The starting design is a nanobody that lies across a mostly helical face of its target, a bacterial HK97 gp10 family phage protein, with all three CDR loops engaged.

Target sequence: MADSFTKFKIRMGLRTEQIKRNAEKAVRRAAVAADTWVVLATPVDTGRARANWLTSIGSIGKETTQDTDGDGTATINASTRKIEQWSLGRGTIYITNSLPYIGLLDKGSSAQRPEGMTAGAIQAAQHQLDNAHLLK

Starting nanobody: EVQLVESGGGVVQPGGSLRLSCAASGSISNALALAWYRQAPGKQRELVALIPGKSISSSADSVKGRFTISRVNAKDTVYLQMNSLRPEDTALYYCYMAWLEGIRHHYYWGQGTLVTVSS

In silico complex, binder last:
């Protein structure tokens, strides 16, 4: 007779891998939501500030680019492709903007406060995590 | 695909109010971003308001304190409450939804609803 303890071990292993994969999907989706929000919430003049929302994995990127992105679509798509490469064990996803003036863009505006941009990104990520289904 | 249908536009006097509605044909609960944009004649389309989740929202400087975006997930509907309207707010108003399926972004736009602010 097959050992029921052995069948139990196998079932627990399979559910653990499913939870891990679902958690990875949830984290990626939360990161994409945070990125989407900060890009769209960034004021547009030439679109350079938007284009400088750069994503890195494992280490904080400090680069800037001269690229511009008026509607944010190219920036969001590039970040999403990078985030897709992330999995558990690959370190932290960083979404950064290294332009020296990024913190000043919200001064004098109630809609664009630095606190508002960060808080909104966190809420966007949290919203996706709250809706995640880890046990499917 | 998700379809977005705006309503609630019209002609209103300066200082007046309007509430725009955007009905989605699918669930908005997990949208990456929900927003209202506007485009006045001869101008570029501009972001008016953006909402990422439950309670925090962002509005453009030009409408600060006057426009409020909200969402009712149970109705799959996004709203824009527009108060203290000015002639400069005259524009075609668009609902916008960013959606992620797997790694593919989908960006949905409504056809727009016209708001005219004039005496």
């Amino acid at each position: 007779m097959a050992d029921s303890f052995t069948k139990f071990k196998i079932r627990m292993g399979l559910r653990t891998e499913q939870i891990k994969r679902n958690a990875e999907k949830a984290v990626r989706r939360a990161a994409v939501a945070a990125d989407t929000w900060v890009v769209l919430a960034t004021p547009v003049d030439t679109g350079r500030a938007r284009a400088n929302w750069l994503t890195s994995i494992g280490s904080i990127g400090k680069e800037t680019t001269q690229d511009t992105d008026g509607d944010g679509t190219a920036t969001i798509n590039a970040s999403t492709r990078k985030i897709e490469q992330w999995s558990l064990g690959r370190g932290t996803i960083y979404i950064t903007n290294s332009l020296p003036y990024i913190g000043l863009l919200d001064k004098g505006s109630s809609a664009q406060r630095p606190e508002g941009m960060t808080a909104g990104a966190i809420q966007a990520a949290q919203h996706q995590l709250d809706n995640a289904h880890l046990l499917k | 695909e998700v379809q977005l249908v705006e309503s609630g536009g019209g002609v209103v006097q300066p200082g007046g109010s309007l509430r725009l509605s955007c009905a989605a044909s699918g669930s908005i609960s997990n949208a990456l971003a929900l927003a209202w944009y506007r485009q006045a004649p001869g101008k570029q389309r501009e972001l008016v308001a953006l909402i990422p989740g439950k309670s925090i929202s962002s509005s453009a400087d030009s409408v600060k304190g006057r426009f409020t975006i909200s969402r009712v997930n149970a109705k799959d509907t996004v709203y824009l409450q527009m108060n203290s309207l000015r002639p400069e707010d005259t524009a075609l108003y668009y609902c916008y939804m960013a959606w992620l399926e797997g790694i593919r972004h989908h960006y949905y736009w409504g056809q727009g609803t016209l708001v005219t602010v004039s005496s």

Residues are numbered sequentially along each chain, not by an antibody scheme. The binder's CDR1 hydrogen-bonds to target R29, H127, Q128 and N131. CDR2 covers a nonpolar patch around target W37, L40 and A41 and extends to Q123, while CDR3 reaches target V32 and the helix running from T73 to E84. All structures and binding outcomes here are computational predictions, and none has been measured. Each step mutates the best design so far, called the working design.

## Step 1: I103L

Q: What happens when I103L swaps one aliphatic side chain for another in CDR3?

A: The variant is predicted to bind more tightly and becomes the working design. Isoleucine rests against target E84 alone, whereas leucine also reaches R28 and T80. The two are the same size, so branching farther from the backbone probably fits this spot better.

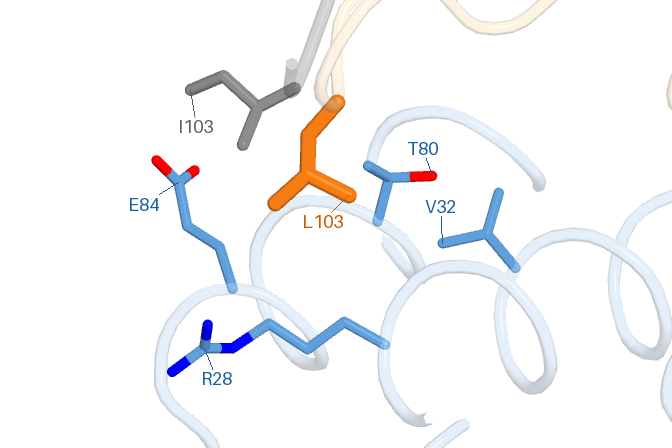
I103L, with the old side chain in gray, the new one in orange, and target R28, V32, T80 and E84 in blue. Dashes in these pictures mark polar contacts in a single prediction; some don't hold up in repeat predictions, and the text doesn't count them.

## Step 2: L50Y, S59A, L100Y

Q: How do L50Y and S59A in CDR2 fare alongside L100Y in CDR3?

A: They are predicted to be strongly deleterious and are dropped. Y50 keeps target W37 but loses L40 and A41. Y100 gains target T80 and a hydrogen bond to E84, while position 59 gives up only a faint contact. The pose shifts and CDR1 loses hydrogen bonds, suggesting that the added bulk unseats the binder.

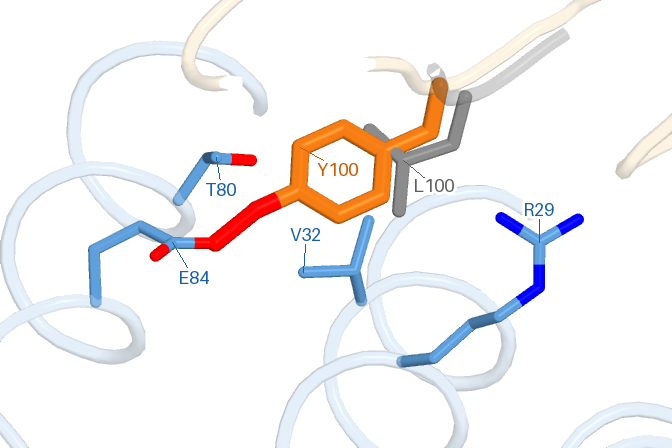
L100Y beside target R29, V32, T80 and E84.

## Step 3: S57Y, S58R

Q: What comes of enlarging neighboring CDR2 serines with S57Y and S58R?

A: By the model, the pair makes binding more likely, and both are kept. R58 retains the serine's contact with target W37 and extends to A41, while Y57 only grazes W37. Arginine's long hydrocarbon stem may cover this patch more fully, though neither mutation is tested alone.

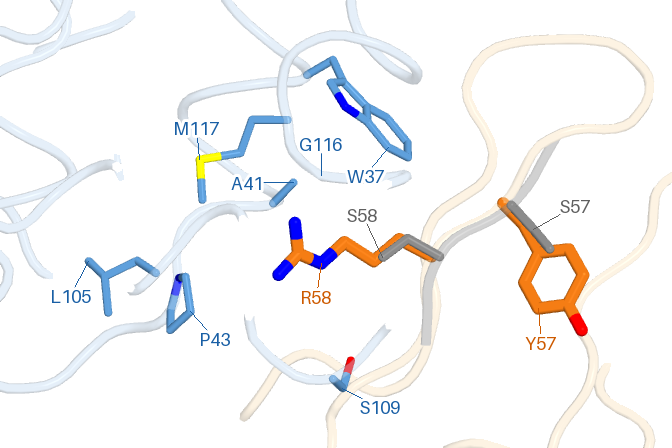
S57Y and S58R with target residues including W37, A41 and P43.

## Step 4: L100F

Q: How does an aromatic ring in CDR3, L100F, compare with leucine?

A: This design is predicted to bind more weakly, so L100 stays. Phenylalanine keeps target R29 and V32 and adds T80, but binder L103 loses its hold on target R28 and T80. The ring may compete with that neighbor for space.

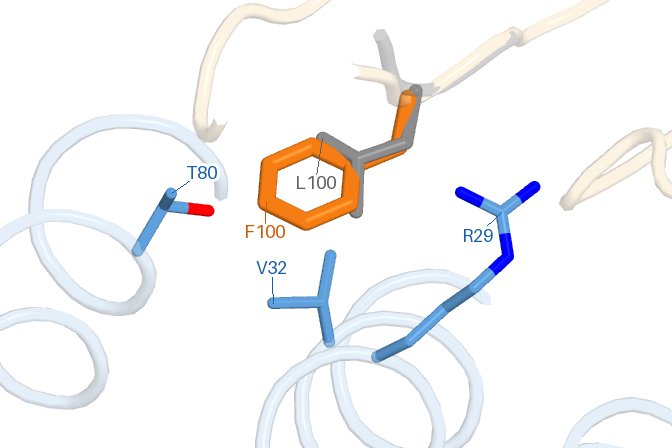
L100F near target R29, V32 and T80.

## Step 5: I56Y

Q: What does a ring do in CDR2, through I56Y?

A: It is predicted to be neutral, and the working design is unchanged. Tyrosine preserves the contacts with target Q123 and adds W37 and G120, while binder S29 loses a backbone hydrogen bond to target N131. The gains and the loss may cancel.

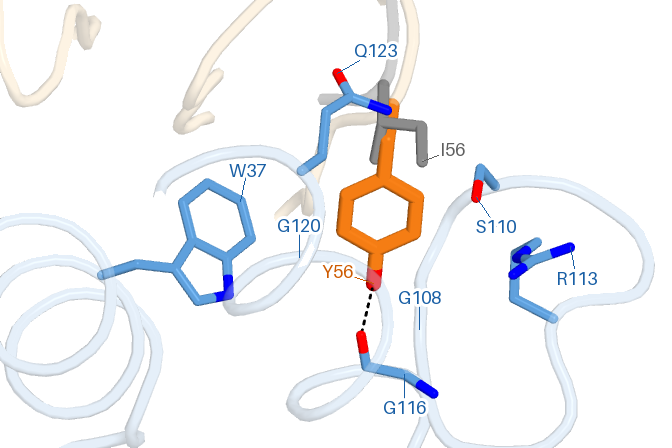
I56Y with target residues including W37, G120 and Q123.

## Step 6: S29R, Y57F, Y96T

Q: What follows from S29R in CDR1, Y57F in CDR2 and Y96T in CDR3?

A: Weaker binding is predicted, and the set is discarded. The new arginine leans on target N131 but lacks the serine's backbone hydrogen bond to it. F57 meets target R113, and T96 loses the tyrosine's contact with target L40. Uncovering that leucine is one plausible cost.

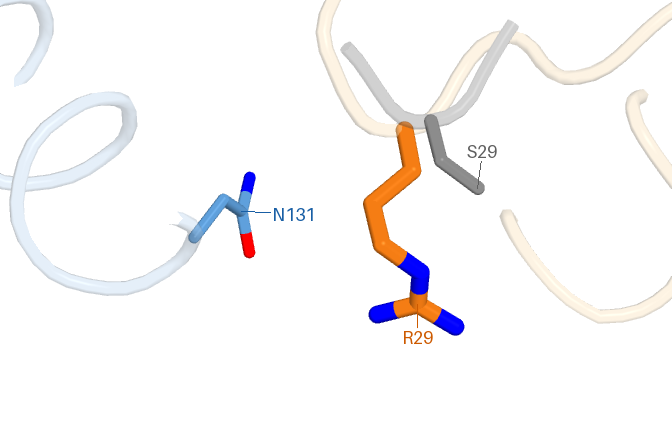
S29R next to target N131.

## Step 7: P52N, I56Y, H105P

Q: How does the binder respond to P52N and I56Y in CDR2 with H105P in CDR3?

A: It is predicted to bind more tightly, and all three are carried forward. N52 stays against target W37 and A124 and hydrogen-bonds to the G120 backbone, which proline cannot do. Y56 spreads over target W37, A119, G120 and Q123, trading a hydrogen bond with Q123 for one to the G116 backbone. P105 still touches target I76 and T80, without histidine's hydrogen bond.

Nearby, binder G53 gains a backbone hydrogen bond to target H127, although CDR1 loses some of its own. Since I56Y alone is neutral, the gain presumably needs at least one of its partners.

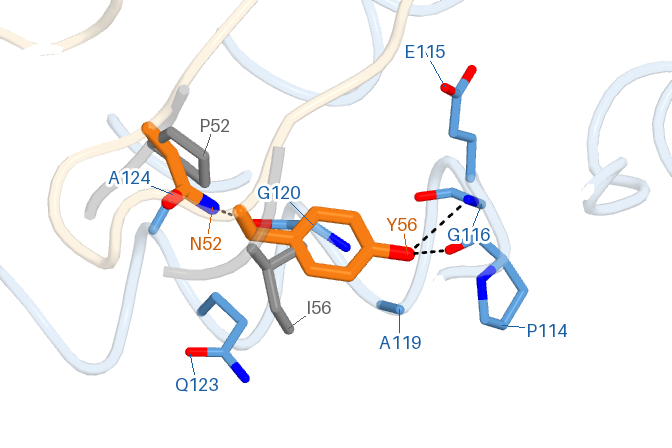
P52N and I56Y with target residues including G116, A119, G120, Q123 and A124.

## Step 8: A31P

Q: What is the effect of a proline in CDR1, A31P?

A: The model makes this variant less likely to bind, so A31 remains. Either residue only brushes target Q128, but binder S29 and G53 lose their backbone hydrogen bonds to target H127. Proline's constrained backbone may disturb how the loops sit.

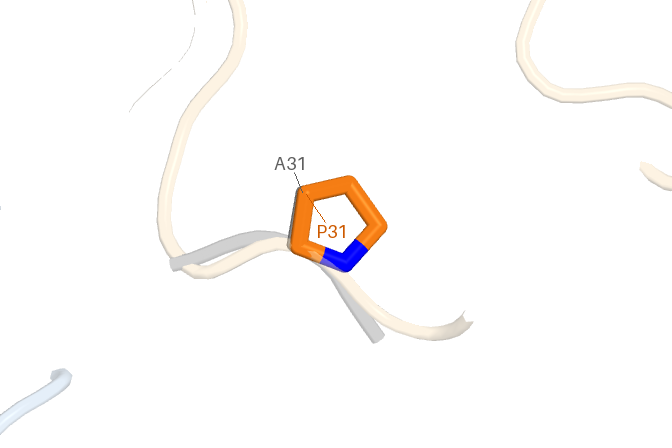
A31P, with no target residue close enough to be drawn.

## Step 9: Y56D, R58Y, Y96D

Q: Where do Y56D and R58Y in CDR2, plus Y96D in CDR3, leave the design?

A: It is predicted to bind far more weakly, and none is kept. D56 retains only target Q123, Y58 merely skims target W37, and D96 loses target L40. Short, charged aspartates are probably poor substitutes for rings on a nonpolar surface, though R58Y may share the blame.

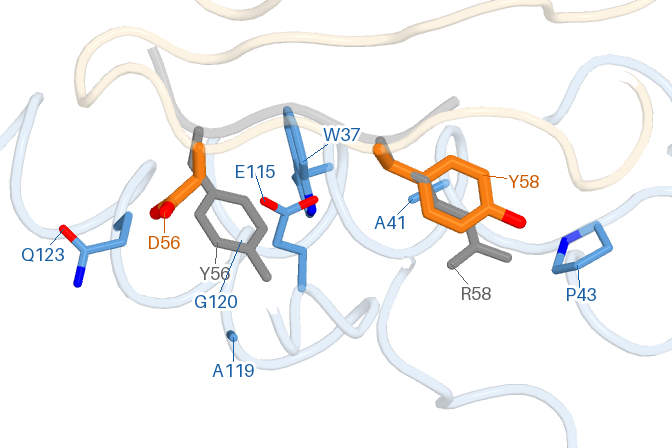
Y56D and R58Y with target residues including W37, A41, G120 and Q123.

## Step 10: L32I, L103R

Q: What if two leucines change, through L32I in CDR1 and L103R in CDR3?

A: The pair is predicted to be deleterious, and both leucines stay. I32 holds target A33 and T36 but misses V32. R103 makes only glancing contacts where leucine nestles among target R28, T80 and E84. Looser packing at either site could explain the result.

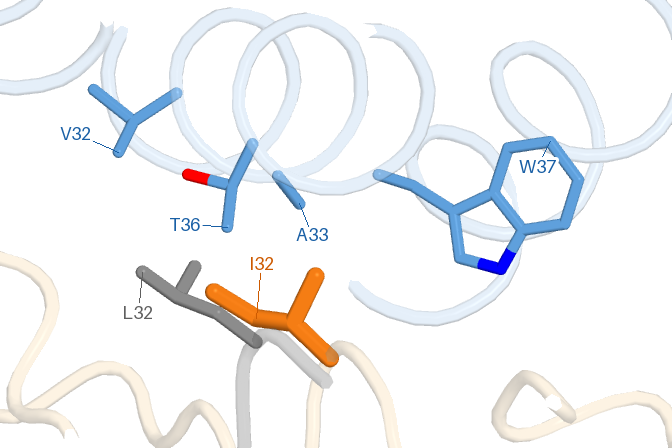
L32I facing target V32, A33, T36 and W37.

## Step 11: L32V, R58Y, L103S

Q: How do smaller residues at those sites, L32V and L103S, combine with R58Y in CDR2?

A: Binding is less likely by the model, so the working design stands. The valine also misses target V32, Y58 leaves target W37 for Q112, and S103 exchanges target T80 and E84 for R29. New CDR3 contacts elsewhere apparently do not compensate.

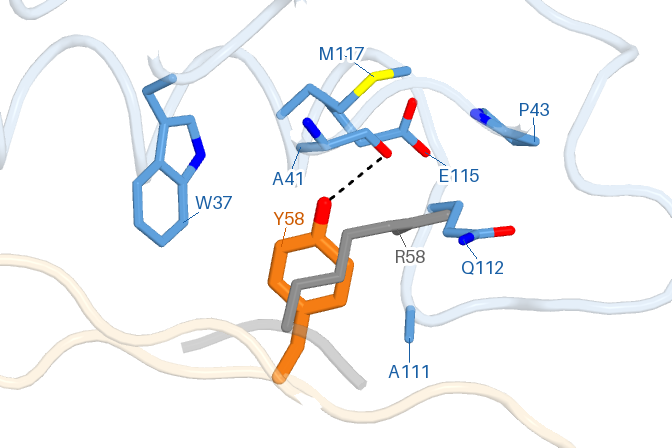
R58Y with target residues including W37, A41 and Q112.

## Step 12: A33R

Q: What does A33R, a long charged side chain in CDR1, do?

A: Much weaker binding is predicted, and alanine is retained. It sits lightly against target T36 and L40, whereas arginine finds no stable partner. The pose moves, and binder L50 loses target L40 and A41. The likely lesson is that a position with little contact can still have little room.

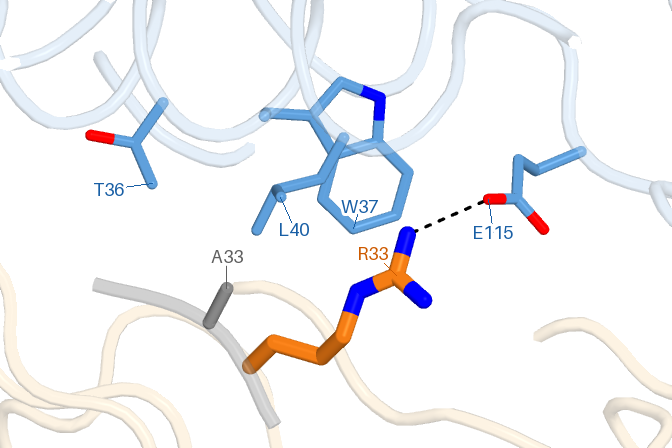
A33R near target T36, W37, L40 and E115.

## Step 13: Y57N, S59Y, Y107E

Q: What results from Y57N and S59Y in CDR2 together with Y107E in CDR3?

A: The combination is predicted to be deleterious and is set aside. Neither N57 nor Y59 engages the target steadily. Y107 lies along target T73, I76 and N77 and hydrogen-bonds to N77, while glutamate offers just a hydrogen bond to T73. Losing the ring's broad surface is a plausible cause, though it is not isolated.

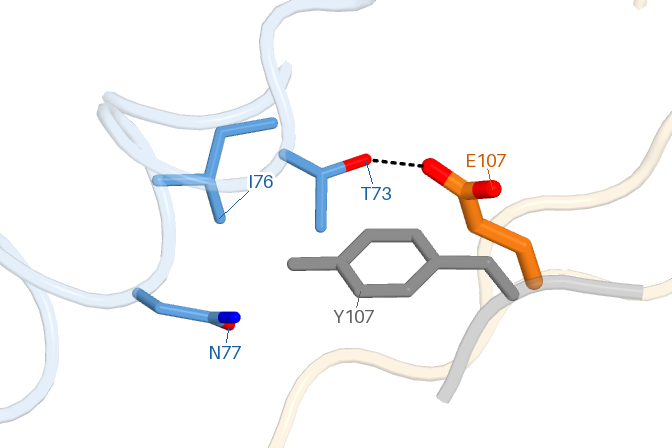
Y107E alongside target T73, I76 and N77.

## Step 14: L50K, S59P, P105L

Q: How do L50K and S59P in CDR2 perform with P105L in CDR3?

A: The variant is far less likely to bind, by the model, and is dropped. It cannot be placed reliably on the target, so no new contacts can explain the result. In the working design, L50 covers target W37, L40 and A41, and P105 meets target I76 and T80. Burying lysine's charge could be costly, as could moving prolines within the loops.

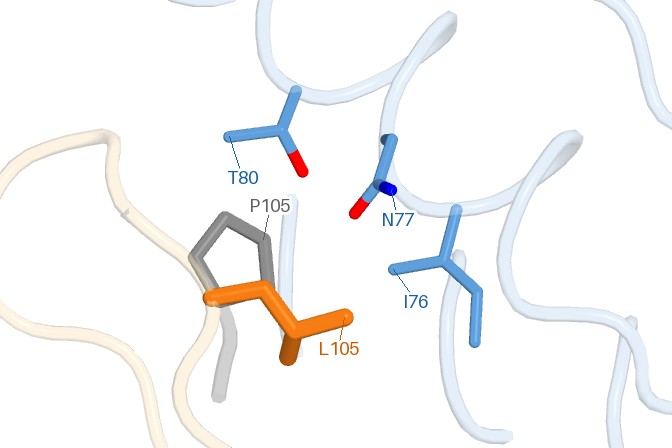
P105L, with the variant laid onto the working design's pose, near target I76, N77 and T80.

## Step 15: L32F, N52D, R104N

Q: What about L32F in CDR1, N52D in CDR2 and R104N in CDR3?

A: Together they are predicted to be strongly deleterious, and none is adopted. F32 touches the same residues as leucine, and N104 just brushes target E84. D52 loses target A124 and the hydrogen bond to the G120 backbone, perhaps because aspartate lacks asparagine's donor group. CDR1 also loses hydrogen bonds to target H127 and N131.

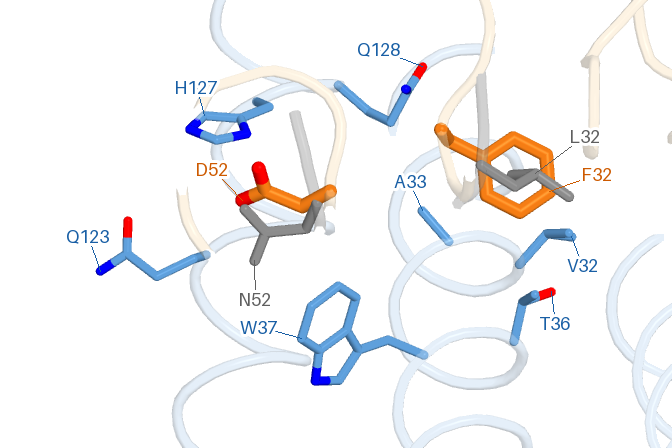
L32F and N52D with target residues including V32, A33, T36 and W37.

## Step 16: Y56F

Q: What happens when Y56F removes a hydroxyl from CDR2?

A: Predicted binding is about the same, and Y56 stays. Phenylalanine covers target W37, A119, G120 and Q123 as tyrosine does, but cannot hydrogen-bond to the G116 backbone. That bond therefore seems to contribute little.

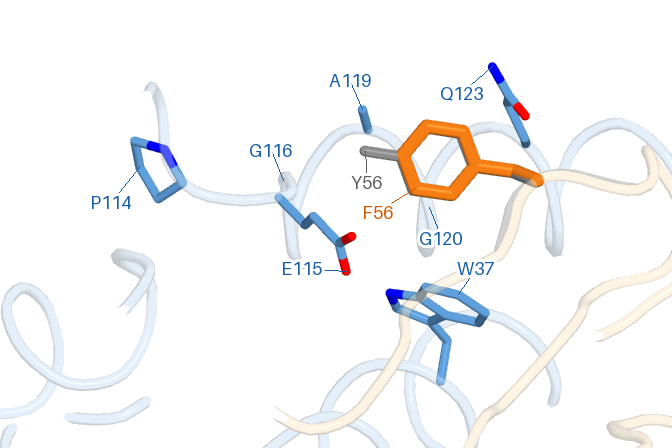
Y56F with target residues including W37, G116, A119, G120 and Q123.

## Step 17: L32S, N52S, S59D

Q: How does L32S in CDR1 fare with N52S and S59D in CDR2?

A: The variant is predicted to bind more weakly and is not kept. S32 holds target A33 but loses V32 and T36. S52 hydrogen-bonds to the backbone of target G120 and now A124, while D59 only grazes target R113. Thinner packing at position 32 may matter, as may contacts lost by binder G53 and K54.

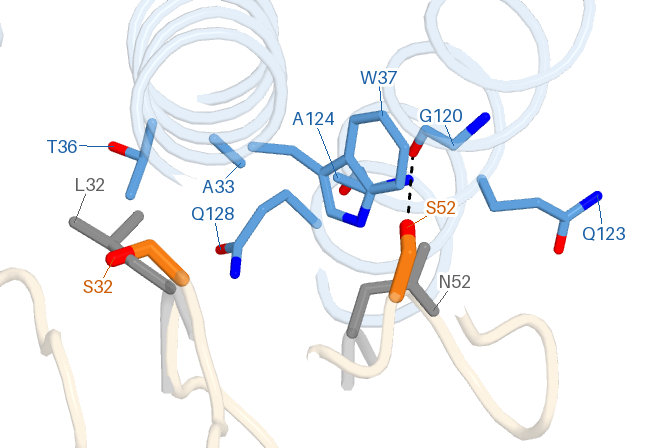
L32S and N52S with target residues including A33, T36, W37, G120 and A124.

## What the predictions favor

The best design overall comes from step 7. It carries P52N, I56Y, S57Y, S58R, I103L and H105P, has a confidently modelled interface, and is predicted to bind far more tightly than the start.

Final nanobody: EVQLVESGGGVVQPGGSLRLSCAASGSISNALALAWYRQAPGKQRELVALINGKSYYRSADSVKGRFTISRVNAKDTVYLQMNSLRPEDTALYYCYMAWLEGLRPHYYWGQGTLVTVSS

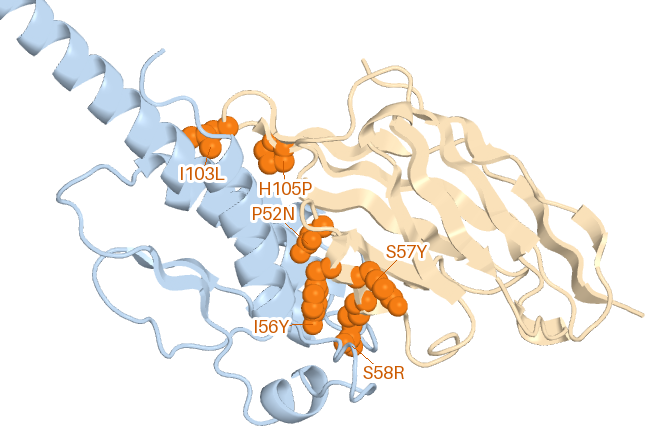
The final complex, with the target in pale blue, the binder in pale orange and side chains that differ from the start as orange spheres.

The predictions favor covering the nonpolar patch around target W37, L40 and A41 with binder L50, R58 and Y96. Beside them, binder position 56 accepts tyrosine or phenylalanine, and a neutral hydrogen-bond donor, N52, suits the backbone of target G120. At the edge, binder S29, N30 and G53 hydrogen-bond to target H127 or N131, and binder K54 forms a salt bridge with target D130.

Leucine is the favored side chain among those tried at binder positions 32 and 100, which meet target V32, and at 103, which sits among target R28, T80 and E84. Binder P105 and the ring of Y107 continue the contact along the target's T73 to E84 helix.

Single mutations argue against proline at binder position 31, phenylalanine at 100 and especially arginine at 33. Less certainly, because they come in combinations, the predictions also disfavor charges at 50, 52, 56, 96, 103 and 107, and smaller side chains at 32, 96 and 103. Overall, they favor close nonpolar packing that leaves the neighboring loops in place.